Researcher: How does a binder grip a strand surface where aromatic rings, charged arginines and backbone groups seeking hydrogen bonds lie side by side? That is the problem on this C-type lysozyme inhibitor domain-containing protein from an unclassified Roseococcus.

The target is: MMKHVFAAMLVFGTASAAQAQQSCLGPDRLAVQYAQTRPGSGGTWNYVARIANSSMQPIRFDVRFQMVNAQPNRDIYSTQTLNSRTFREYILANGTAIVDGTRITGNTRLICR

The starting 92-residue minibinder is: QEDEDEELSIEELALLLRFYEIYDRLTEEAAAQAPGGEYELPSDSEFFEAARREFPDFSAAQIRRYIRRFRRFQARIGFQGFEAALRERLRQ

Modeller: Every structure and effect on binding here is a computer prediction, not a measurement. The binder's first helix meets target R50 and F87, the following loop runs along target R85 to R88, and helix 4 reaches target Q33 to A35.

Researcher: What does P42E do in that loop?

Modeller: Predicted affinity falls sharply. Proline only grazes target R85, yet with glutamate the binder cannot be placed reliably. The proline ring may hold the loop in shape.

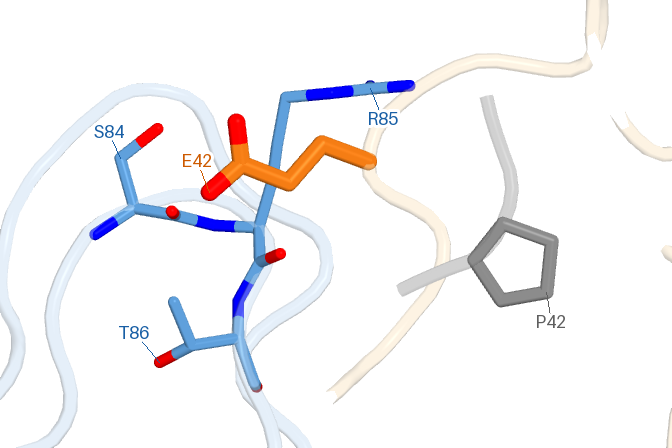
P42E, overlaid on the earlier pose, is shown with the old side chain gray, the new one orange and target S84, R85 and T86 blue. These views use one predicted model apiece and draw its polar contacts as dashes; some don't hold up in repeat predictions, and the text doesn't count them.

Researcher: And A85L, in helix 4?

Modeller: It is predicted to be tolerated, without gain. Alanine has no consistent partner, and leucine merely brushes target A7 in a shifted pose. The starting design remains the current lead.

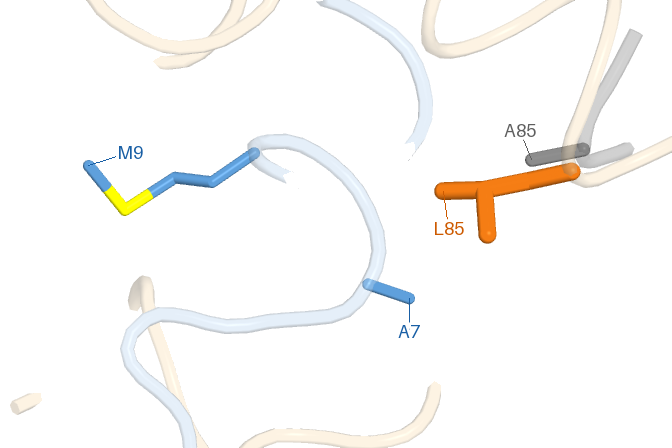
A85L is shown with target A7 and M9.

Researcher: What about D24N, in helix 1?

Modeller: Computed binding goes up, and this becomes the current lead. A salt bridge to target R50 becomes a hydrogen bond, and the pose shifts. A neutral amide can still pair with arginine, though that alone doesn't explain the gain.

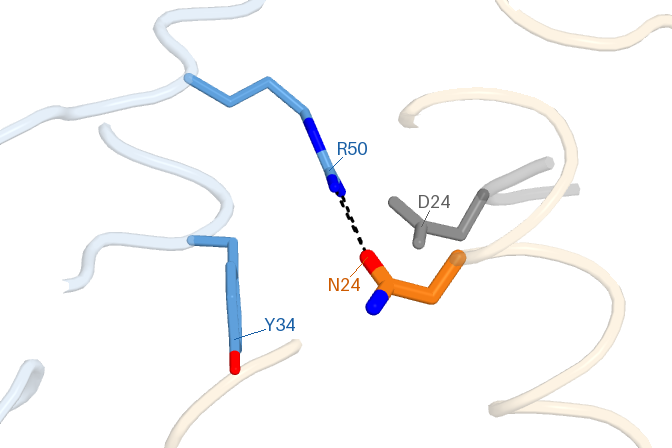
D24N is shown with target Y34 and R50.

Researcher: How does E38V+F79W fare?

Modeller: The predicted effect is negative. In the loop, glutamate hydrogen-bonds to target N83 and T86 and forms a salt bridge with R88; valine only packs against L82, T86 and R88. In helix 4, either aromatic rests on target Q33. The lost polar bonds are a plausible cause, but the swaps come together and the pose moves.

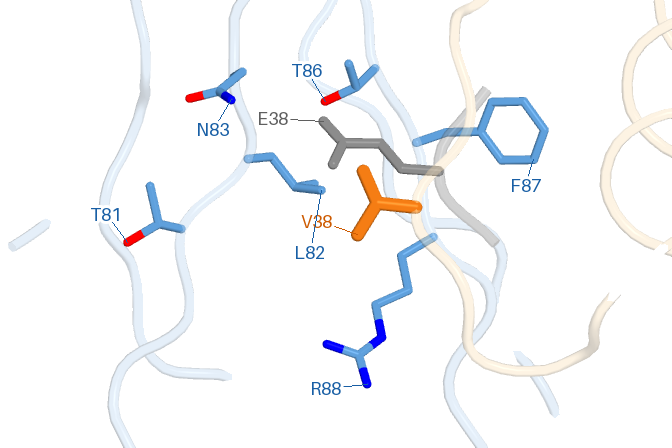
E38V is shown with target L82, N83, T86 and R88.

Researcher: And the loop swaps L41I+G78T?

Modeller: Computed binding goes down. Isoleucine keeps the backbone hydrogen bond to target R85 but loses leucine's packing on A52 and F87, perhaps because it branches closer to the backbone. As the pose shifts, position 78 skims target V32 and Q33 instead of P27, and binder F79 moves from target Q33 to Y34. Either swap could be responsible.

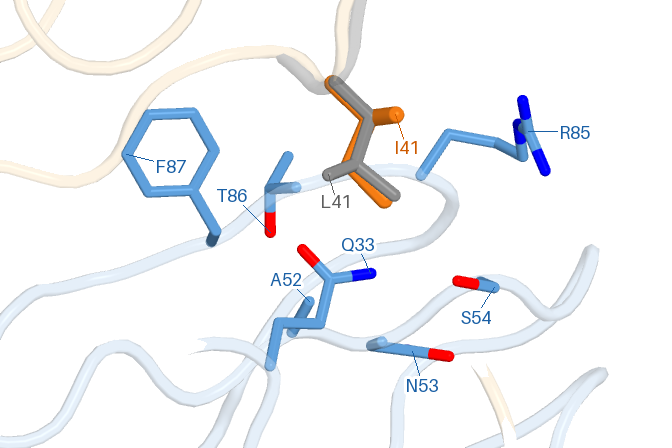
L41I is shown with target A52, S54, R85, T86 and F87.

Researcher: What happens with Y39V?

Modeller: It is predicted to be advantageous and joins D24N in the current lead. The pose shifts, but both residues lie against target F87 and make a backbone hydrogen bond with it. Valine's preference for extended backbones may suit a loop pairing with a target strand.

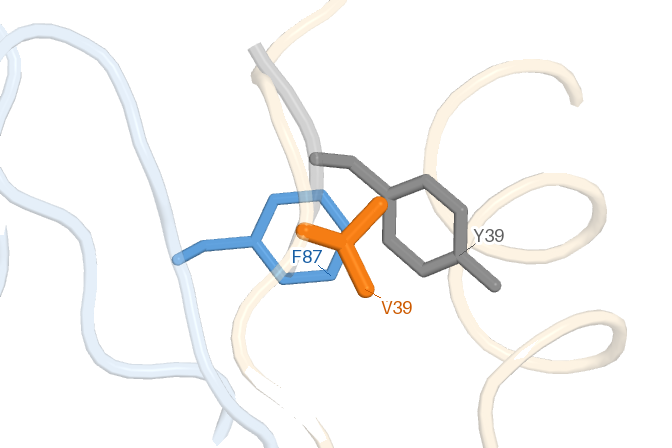
Y39V is shown with target F87.

Researcher: And V39M+P42S, in the same loop?

Modeller: Predicted affinity falls steeply. Methionine retains valine's contacts with target F87, and serine grazes target R85 as proline does, so the contacts don't explain it. The pose moves, and both swaps could loosen the loop.

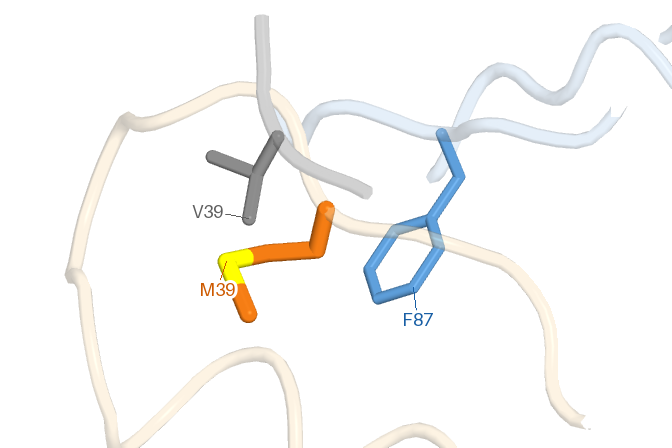
V39M is shown with target F87.

Researcher: What about Y23F+A31T, in helix 1?

Modeller: This variant is predicted to be very damaging. Position 23 only skims target Q33 with either ring. Alanine 31 nestles against target F87 and E89, whereas threonine keeps just E89. Its branch may fit poorly, though Y23F could contribute.

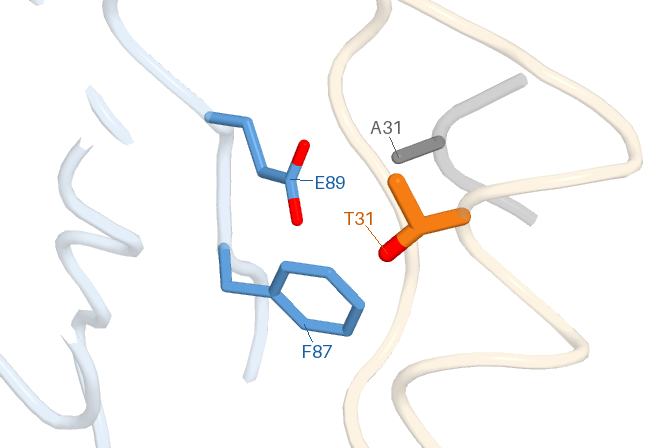
A31T is shown with target F87 and E89.

Researcher: How does R76Y do, in helix 3?

Modeller: Computed binding is about level, so the swap isn't kept. Neither side chain engages the target consistently, although binder A30 now meets target F87.

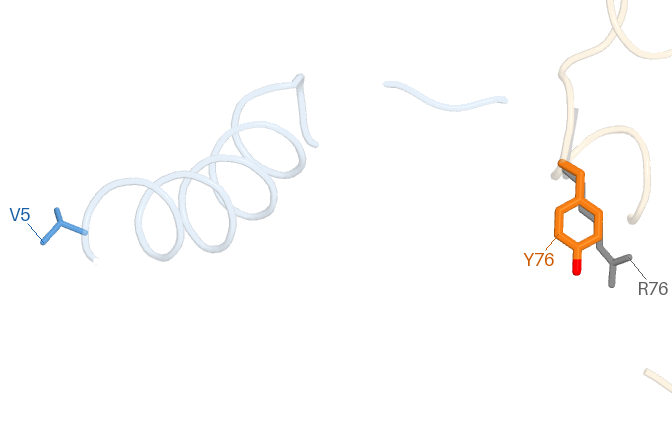
R76Y is shown with target V5.

Researcher: And D5S+A75L?

Modeller: The predicted effect is roughly neutral. Near the binder's N-terminus, serine loses a faint contact with target K3. In helix 3, leucine packs against target P27 and D28, where alanine only brushes P27. The current lead stands.

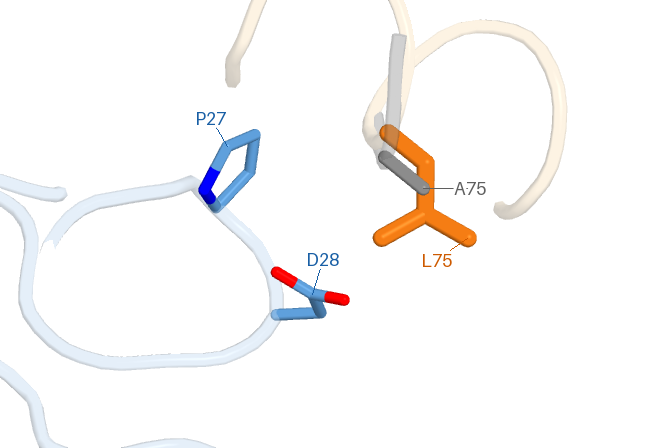
A75L is shown with target P27 and D28.

Researcher: What does F79Q+G81Q do in helix 4?

Modeller: Predicted affinity rises, and both swaps enter the current lead. Position 79 trades target Q33 for Y34, and binder N24 also reaches Y34 in the shifted pose. Position 81 has no regular partner before or after, but replacing glycine may steady the helix. Neither swap can be credited alone.

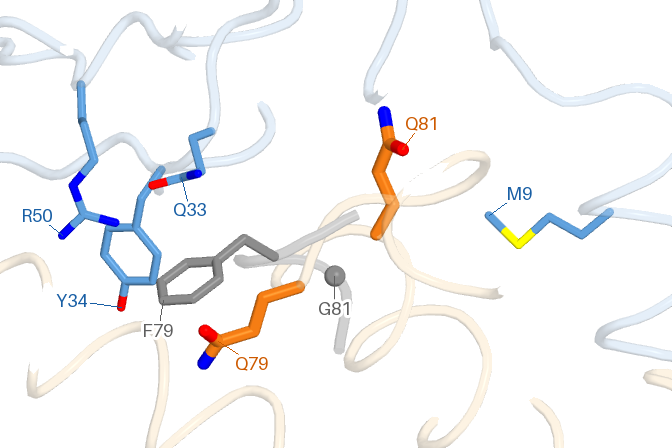
F79Q+G81Q is shown with target M9, Q33, Y34 and R50.

Researcher: And G37D, in the loop after helix 1?

Modeller: It is predicted to be damaging. Both residues lightly touch target F87 and R88. Binder T27 gains a hydrogen bond to target R50 and binder Q80 meets target G101, so contacts don't account for the loss. Glycine may permit a bend that aspartate resists.

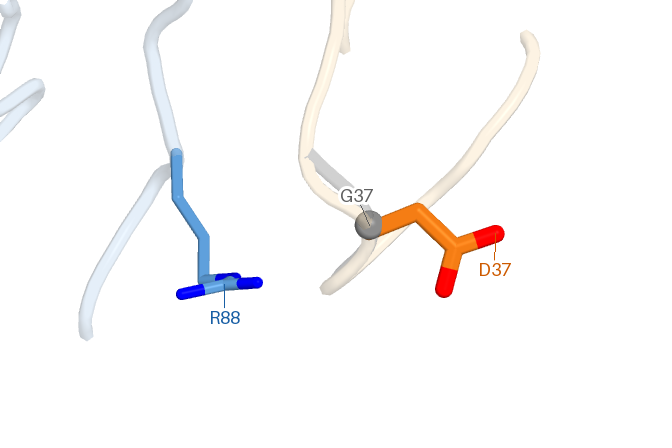
G37D is shown with target R88.

Researcher: What about the charge reversal R72D, in helix 3?

Modeller: Computed binding goes down, though neither residue holds a target contact. Binder Q79 leaves target Y34, while binder T27, L41 and Q80 gain contacts with target R50, A52 and A35, respectively. The cause is presumably indirect, perhaps a less stable helix.

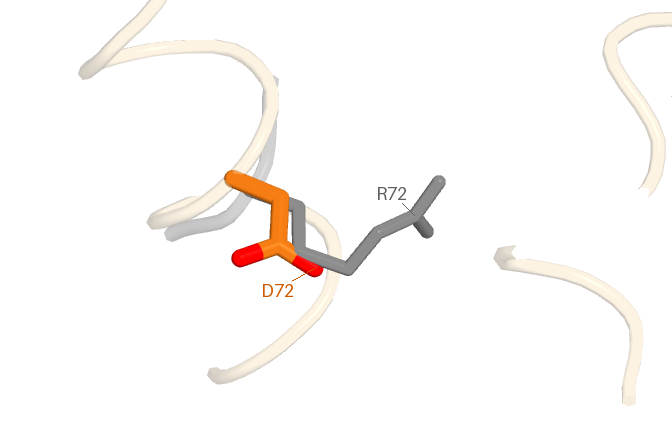
R72D is shown with no target residue near enough to draw.

Researcher: And A31L on its own?

Modeller: The predicted effect is strongly negative. Leucine keeps alanine's partners, target F87 and E89, while binder F73 picks up target F6 and binder Q80 picks up target G101. Taken with the threonine variant, this suggests there is little room between helix and strand here.

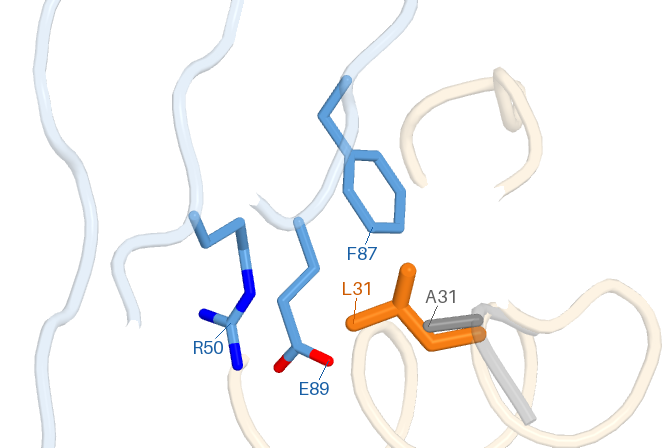
A31L is shown with target R50, F87 and E89.

Researcher: How does A75G+G78S fare?

Modeller: Predicted affinity falls. Position 75 exchanges glancing contacts with target P27 and D28 for G26, P27 and A31. Serine 78 brushes target V32, Q33 and T105, where glycine has no lasting contact. The shifted pose adds bonds from binder T27 and E28 to target R50, and binder L41 reaches target A52. Glycine may weaken helix 3, but the cause is unresolved.

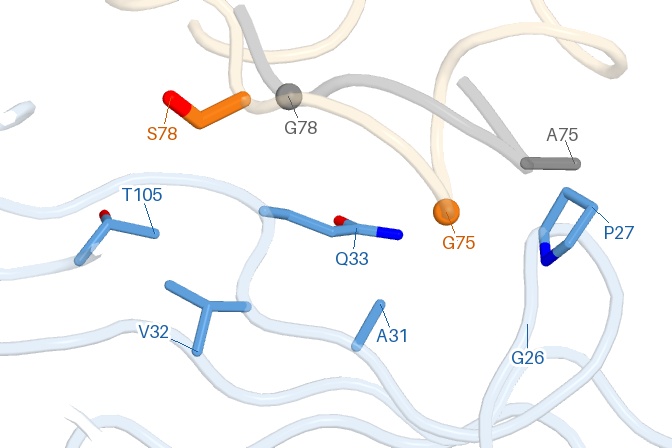
A75G+G78S, with the old binder overlaid on the new pose, is shown with target G26, P27, A31, V32, Q33 and T105.

Researcher: What does E38T do?

Modeller: It is predicted to be damaging. Of glutamate's network with target L82, N83, T86 and R88, only packing on T86 survives. Threonine is polar, but probably lacks the reach and charge this spot favors.

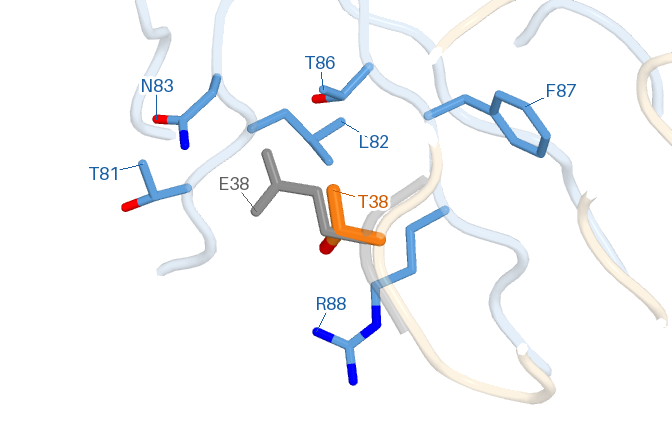
E38T is shown with target L82, N83, T86 and R88.

Researcher: And N24D+T27A, in helix 1?

Modeller: Computed binding hardly changes, and the pair isn't kept. Aspartate restores the salt bridge to target R50 and still meets Y34. Alanine, like threonine, sits against target R50 and F87, and binder Q80 gains target G101. Asparagine's earlier advantage may therefore depend on its surroundings, or T27A may offset its loss.

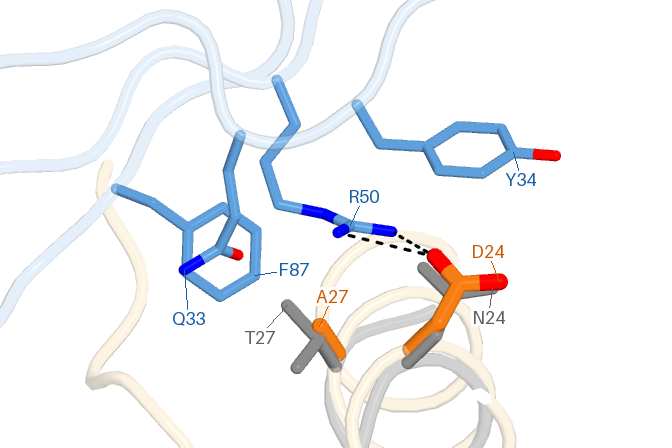
N24D+T27A is shown with target Q33, Y34, R50 and F87.

Researcher: Which design comes out best overall?

Modeller: The one carrying D24N+Y39V+F79Q+G81Q. Its predicted binding is far better than the start's, and its interface is modelled with confidence.

Its sequence is: QEDEDEELSIEELALLLRFYEIYNRLTEEAAAQAPGGEVELPSDSEFFEAARREFPDFSAAQIRRYIRRFRRFQARIGQQQFEAALRERLRQ

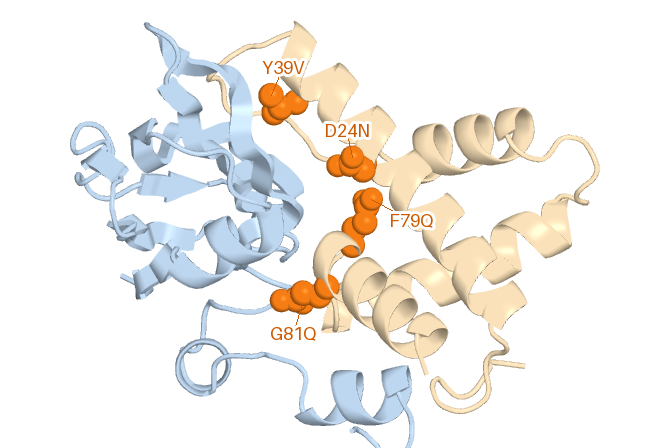
The final complex is shown with the target pale blue, the binder pale orange and side chains changed from the start as orange spheres.

Researcher: So what does this target want from a binder?

Modeller: The predictions favor a loop that pairs its backbone with target R85 and F87. On the binder, that means a long, acidic glutamate at 38 for target N83, T86 and R88, a compact valine at 39, and leucine at 41 covering target S54 and R85 to F87. Binder G37 and P42 are worth keeping, probably for loop shape.

In helix 1, they favor a tiny alanine at 31 against target F87 and E89, a small residue at 27, and a hydrogen-bond acceptor such as asparagine at 24 for target R50. In helix 4, glutamines at 79 and 80 rest on target Y34, with Q80 bonding to the backbone of target A35; Q79 is supported only together with Q81.

They argue against bulk at binder position 31, short uncharged residues at 38, and acidic swaps at 37, 42 or 72. Extra contacts at the rim do not by themselves raise predicted affinity.